Q: What surface of the target does the binder cover? The target is a DUF4275 family protein from Planococcaceae, possibly a single domain of it, and its partner is an 82-residue minibinder.

Target: MDEFIQTQTNRLQAINVGYEVVPNSNNEMEQRWEEAFAIGISKSQKRKLAFKQCMWNVFSWGKIKCLKEHQAKGAFDLQKKAGCYLICTSSEEAIFISKASRLKAKDITHIGSDLYIVDDRFTWTYVLTHEEDCGPYFYKP

Starting binder: SDALKKKMFAKMVGGGKADKAEKEAIAKLLASMTPDELKAKLKAFIKENGFEENDHAKHLIEAIDKYRDDPEELRKQFLKRI

Predicted structure:
């Protein structure tokens, strides 16, 4: 059983947010995230910051300027939302929320893993990390 | 040695995971320094490499300041990040 899917769907059910489990075969969502938010980071730099393991290191290393911590939570709460995806890099499935307008930072839970939230057009992202004192991050190019 | 300390800092500032052997080596190296020595060497490493805006580096410095009087807890805080 995919722990990411079970954890997130249980939480979404508990707060009455509709969702759909969608495929994430061959890291397709991670590739879209990279193209949308990290296209300007060279391949050499991505290797140095362990991008494949921790895409959020583009933020934690200061390579991309973003909102952090309480400012990131505030931006996510104020962000006008339609559809969004919840992505975990260890999962071959992602979660799609077609009506995400009610979703707030307090509603987001993760367990010992990195969670990437992105709108359905990949124009902004909200990221929670496995390191309790790193992030969250919010980035809208 | 300074080379080993620099490798440790690079791992911790990098945000990547350490394997068991790496964690054991880092634990020994951390135990060989006082909190003041650790802070001075980490700040030198940060300046030398331009990591002033690196969140991992910032939080390591904050941890040293917070746990200065509890070196065992400080080492635990460092190790849990990797």
């Amino acid at each position: 059983m995919d722990e990411f899917i079970q954890t997130q769907t249980n939480r979404l059910q508990a707060i009455n947010v509709g969702y759909e489990v969608v495929p994430n075969s061959n890291n397709e969502m991670e590739q879209r995230w990279e193209e949308a938010f990290a296209i300007g980071i060279s391949k050499s730099q991505k290797r140095k910051l362990a991008f494949k393991q921790c895409m959020w290191n583009v933020f934690s290393w200061g390579k991309i300027k973003c909102l952090k911590e309480h400012q990131a939570k505030g931006a996510f709460d104020l962000q006008k939302k339609a559809g969004c995806y919840l992505i975990c890099t260890s999962s071959e499935e992602a979660i799609f929320i077609s009506k995400a307008s009610r979703l707030k930072a307090k509603d987001i839970t993760h367990i010992g893993s990195d969670l990437y939230i992105v709108d359905d057009r990949f124009t902004w992202t909200y990221v929670l990390t496995h390191e309790e004192d790193c992030g969250p991050y919010f980035y809208k190019p | 040695s300074d080379a080993l300390k620099k490798k440790m800092f690079a791992k911790m500032v990098g945000g990547g995971k350490a394997d068991k052997a790496e964690k054991e080596a880092i634990a020994k190296l951390l135990a060989s320094m006082t909190p003041d020595e650790l802070k001075a060497k980490l700040k030198a490493f940060i300046k030398e490499n331009g990591f002033e805006e690196n969140d991992h580096a910032k939080h390591l410095i904050e941890a040293i300041d917070k746990y200065r009087d509890d070196p065992e807890e400080l080492r635990k805080q460092f190790l849990k990040r990797i």

A: The surface in question is mostly helix and loop, running from Lys48 to Lys68 and from His130 to Tyr137 of the target. The starting design has no reliable placement on it. All structures here are models, and each effect on binding is computed rather than measured.

Q: What does the mutation G14L do, in the binder's first helix?

A: It scores below the starting design and is dropped. Neither the glycine nor the leucine version docks convincingly, so no contact accounts for the difference.

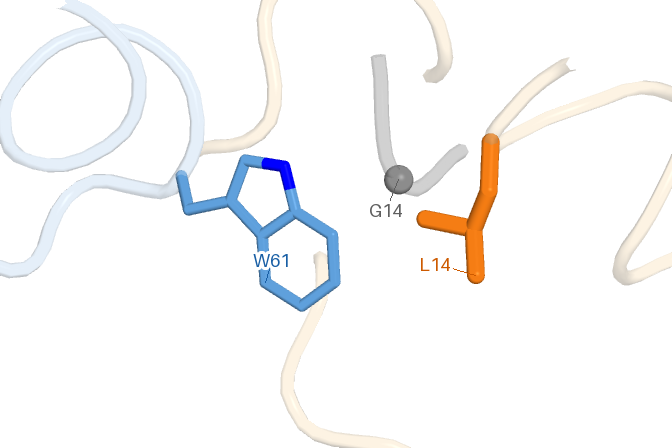
G14L near target Trp61, with the old side chain gray, the new one orange and target residues blue. Throughout, dashed lines are the polar contacts of just the one model drawn; a bond that most other predictions lack is treated as absent in the text.

Q: And R81H, in the fifth helix?

A: That is a predicted loss. Histidine is shorter than arginine and mostly uncharged, but with both placements uncertain, the cause stays open.

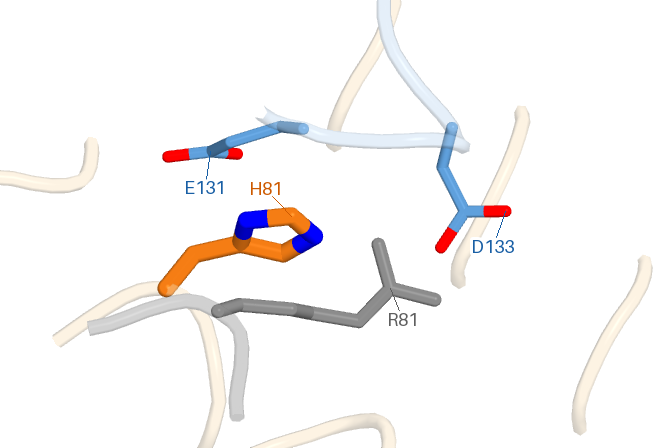
R81H with target Glu131 and Asp133.

Q: What about R81N?

A: This variant is also predicted to weaken binding. Asparagine likewise gives up reach and positive charge, which may matter, though there is no dependable pose to confirm it.

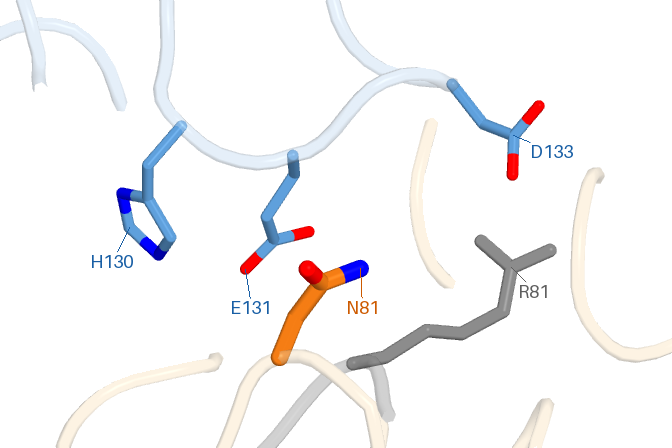
R81N with target His130, Glu131 and Asp133.

Q: How does E53N fare, in a binder loop?

A: It scores about level with the start, which remains the running best. The negative charge goes, and the binder still has no settled position.

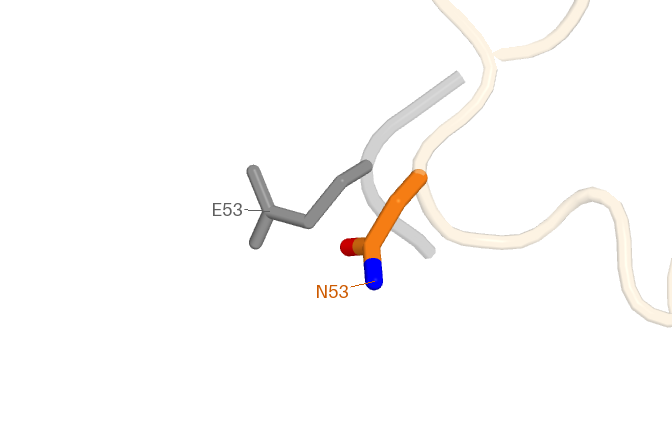
E53N, with no target residue close enough to draw.

Q: What happens with H59Y, in the fourth helix?

A: Predicted binding is essentially unchanged, and the mutation is left out. The histidine had no trustworthy contacts, whereas the tyrosine lies against target Asp133 and hydrogen bonds to it. Plausible contacts alone evidently do not guarantee a gain.

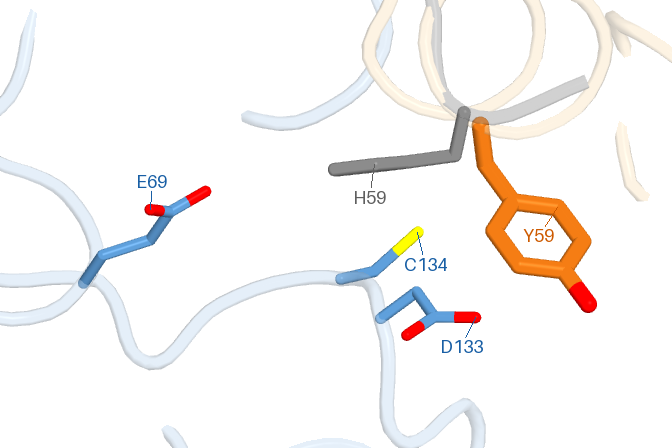
H59Y with target Glu69, Asp133 and Cys134.

Q: And G16N, in the loop after the first helix?

A: It makes no appreciable difference to the score. Where the glycine could not be placed, the asparagine just grazes target Ala50, probably too lightly to help.

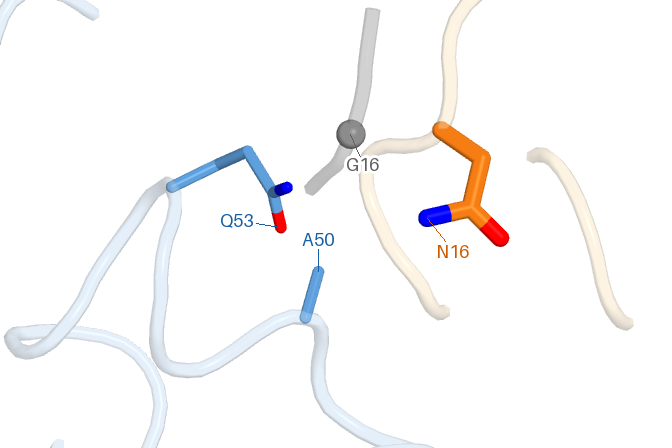
G16N with target Ala50 and Gln53.

Q: What does R81K do?

A: It scores about the same as the start. Lysine keeps the positive charge that histidine and asparagine lose, hinting that charge is useful here, although the docking remains uncertain.

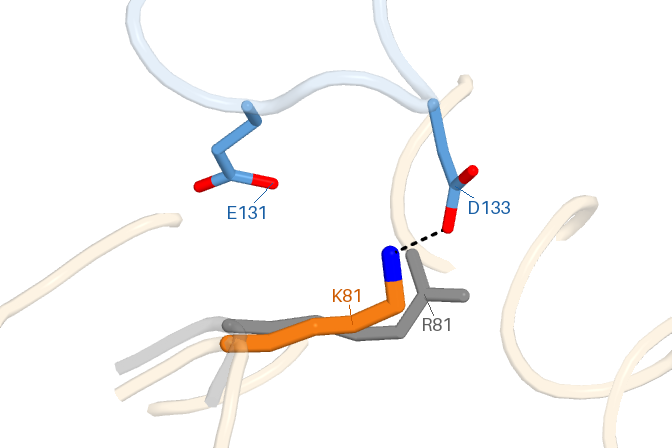
R81K with target Glu131 and Asp133.

Q: How about K17I, in a loop?

A: The prediction hardly moves. Trading a flexible, charged side chain for a branched hydrophobic one leaves the binder's placement unresolved.

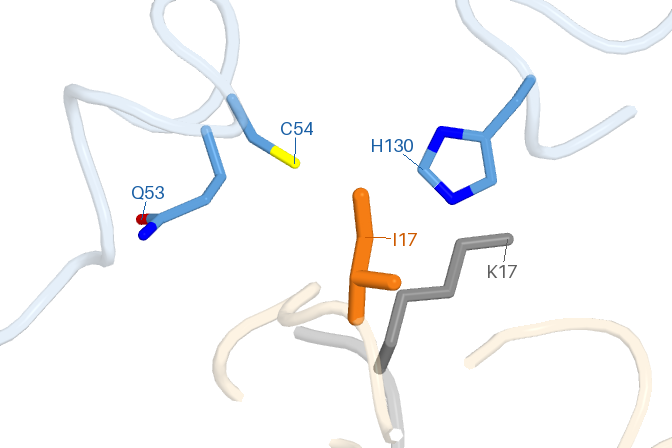
K17I with target Gln53, Cys54 and His130.

Q: And K80H, in the fifth helix?

A: It is neutral in the prediction, with no credible pose for either residue. The starting sequence is still the running best.

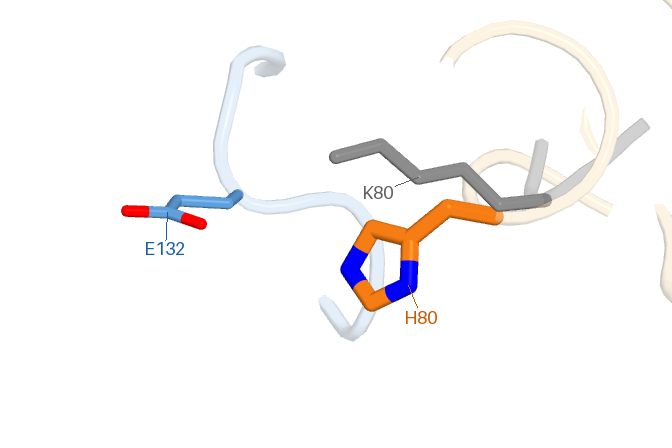
K80H with target Glu132.

Q: What comes of D55Y, in the fourth helix?

A: It is predicted to impair binding and is discarded. A small acid becomes a bulky aromatic, but neither model is firm enough to show whether charge or size is responsible.

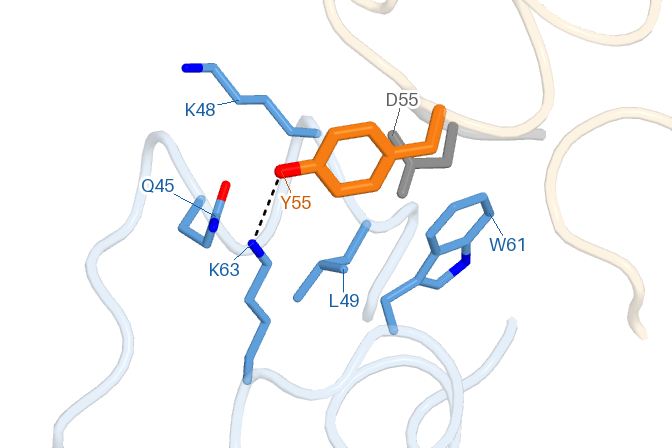
D55Y, with the old binder laid onto the new pose, beside target Gln45, Lys48, Leu49, Trp61 and Lys63.

Q: What about N54M, in the loop before that helix?

A: This is a predicted gain, and it becomes the running best. With asparagine there was no reliable pose. Now the methionine rests against target Asn57 and Trp61, and its backbone hydrogen bonds to the backbone of Trp61. A flexible, nonpolar side chain suits a tryptophan's broad ring, so it plausibly anchors the loop.

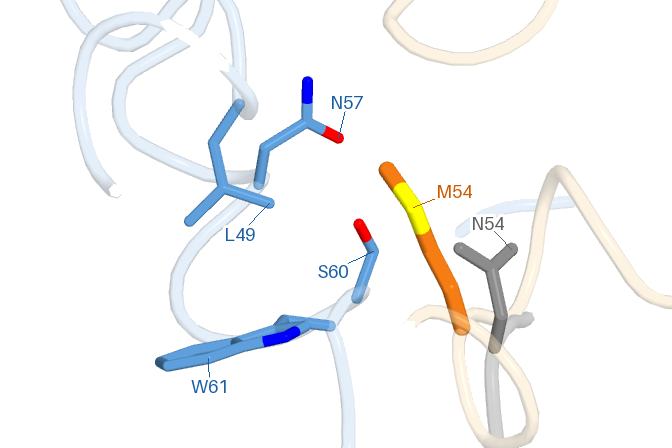
N54M with target Leu49, Asn57, Ser60 and Trp61.

Q: On that background, what does Y67H do in the fourth helix?

A: It scores level with the running best and is not kept. Neither ring makes lasting contact with the target, which fits a position outside the interface.

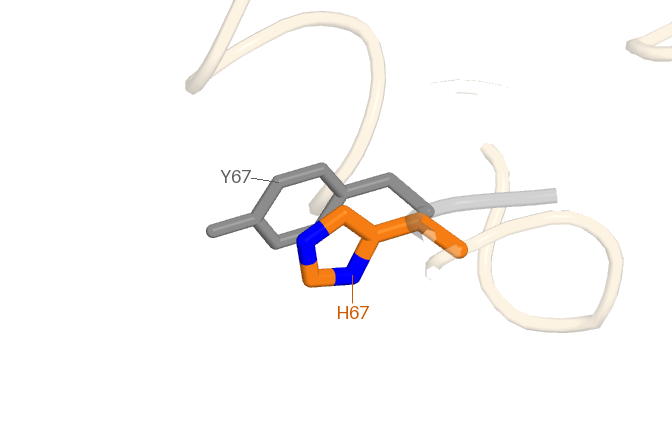
Y67H, with no target residue close enough to draw.

Q: And E53K?

A: It scores far below the running best. In that design, binder Glu53 forms a salt bridge with target Lys63, and with lysine in its place the model loses its dependable pose. Putting like charges together is the likely cause. The earlier E53N made little difference, but it only removed the charge, and in a binder that had no settled pose to lose.

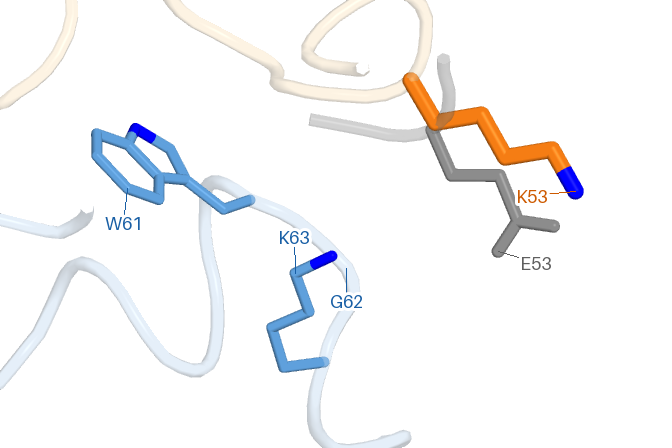
E53K with target Trp61, Gly62 and Lys63.

Q: How does H56T fare, in the fourth helix?

A: It is predicted to strengthen binding and is carried forward with N54M. The histidine leaned on target Cys134. Threonine keeps that contact, adds packing against target Trp56 and makes a hydrogen bond from its backbone to target Ser60. The backbone of neighboring binder Asp55 also gains a hydrogen bond to Ser60. The smaller side chain may let this end of the helix sit closer.

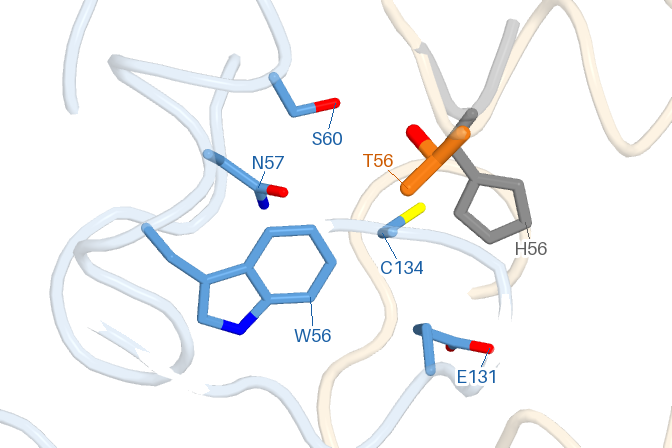
H56T with target Trp56, Asn57, Ser60, Glu131 and Cys134.

Q: What does G14L do on the N54M/H56T background?

A: Here it scores above the running best and is kept. The glycine offered a backbone hydrogen bond to target Asn57. Leucine preserves it and adds nonpolar packing against target Leu49 and Ala50. That apparently outweighs the loss of packing elsewhere, between binder Phe51 and target Trp61 and between binder Arg81 and target Glu131. The same mutation was a predicted loss in the starting design, so leucine probably helps only once the binder is held in place.

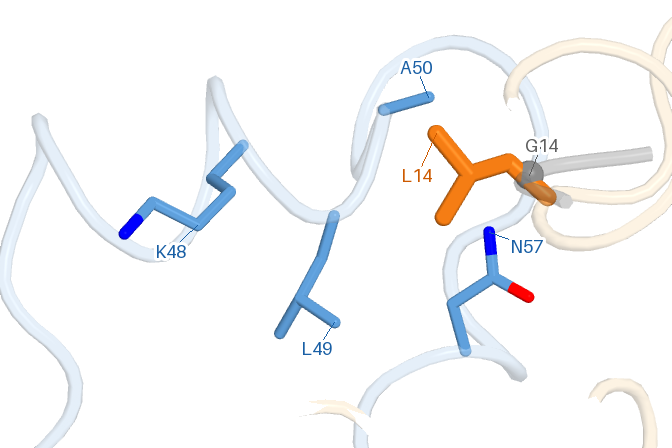
G14L with target Lys48, Leu49, Ala50 and Asn57.

Q: And L14M, at the same position?

A: The result is a predicted loss, so leucine stays. Methionine also touches target Leu49 and Ala50 and keeps the backbone bond to Asn57. Elsewhere, binder Phe51 regains its packing on target Trp61 and binder Arg81 on target Glu131, but Arg81 loses its salt bridge to target Asp133. That loss, or methionine's greater flexibility, could be responsible. The local contacts do not distinguish the two residues.

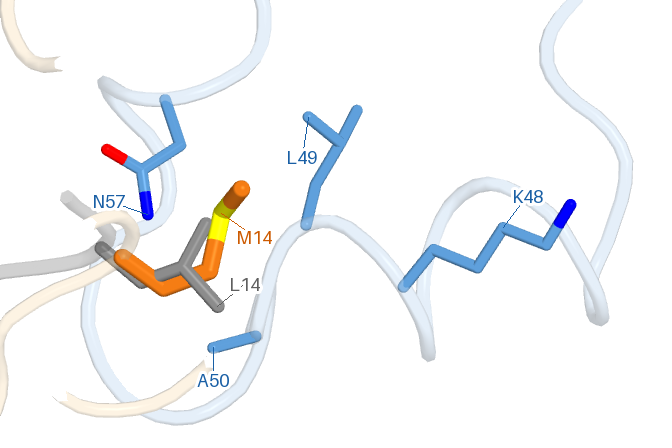
L14M with target Lys48, Leu49, Ala50 and Asn57.

Q: What about N49D, in the third helix?

A: It is predicted to weaken binding and is not adopted. The asparagine only brushes target Lys48, and the aspartate holds no steady contact, despite a charge that might attract that lysine. Binder Phe51 gains packing on target Trp61, while binder Met54 loses its contact with target Leu49. A less well seated Met54 may explain the drop.

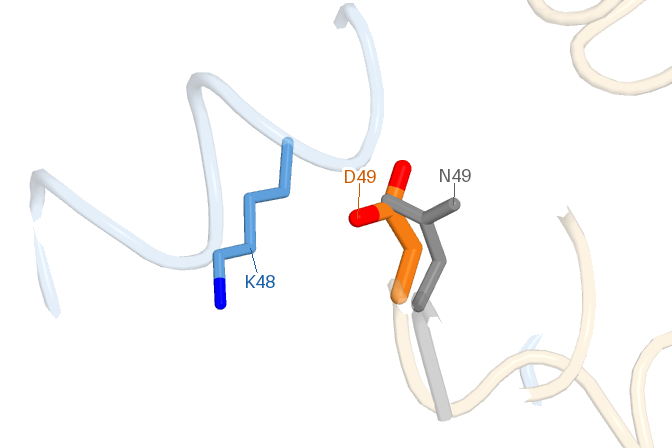
N49D with target Lys48.

Q: Which design is best overall?

A: G14L/N54M/H56T, which scores far above the start and has a confidently predicted interface.

Final binder: SDALKKKMFAKMVLGGKADKAEKEAIAKLLASMTPDELKAKLKAFIKENGFEEMDTAKHLIEAIDKYRDDPEELRKQFLKRI

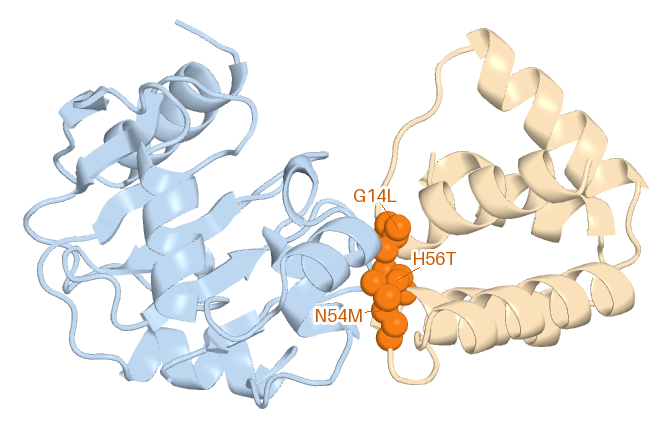
The whole final complex, with the target pale blue, the binder pale orange and side chains that differ from the start as orange spheres.

Q: So what does this target want from a binder?

A: The predictions favor a nonpolar core with matched charges around it. Binder Met54 lies against target Leu49, Asn57, Ser60 and Trp61. Leucine, preferred over methionine at binder position 14, covers target Leu49 and Ala50, and binder Phe51 rests on target Lys48 and Leu49. At binder position 56, compact threonine suits target Trp56 and Cys134 better than histidine does.

Backbone hydrogen bonds tie binder Leu14 to target Asn57, binder Gly15 to target His130, and binder Asp55 and Thr56 to target Ser60. Binder His59 packs against target Asp133 and hydrogen bonds to its backbone.

For charge, the models favor acids at binder positions 53 and 55. Glu53 pairs with target Lys63, while Asp55 pairs with target Lys68 and hydrogen bonds to Tyr137. A long, positive side chain suits binder position 81, where arginine bridges to target Glu131 and Asp133.

Above all, the predictions argue against lysine at binder position 53. They also disfavor aspartate at 49, as well as tyrosine at 55 and histidine or asparagine at 81, though the evidence at 55 and 81 comes from designs without a reliable pose. Such designs can mislead, so the predictions favor anchoring the binder first and then revisiting nearby packing.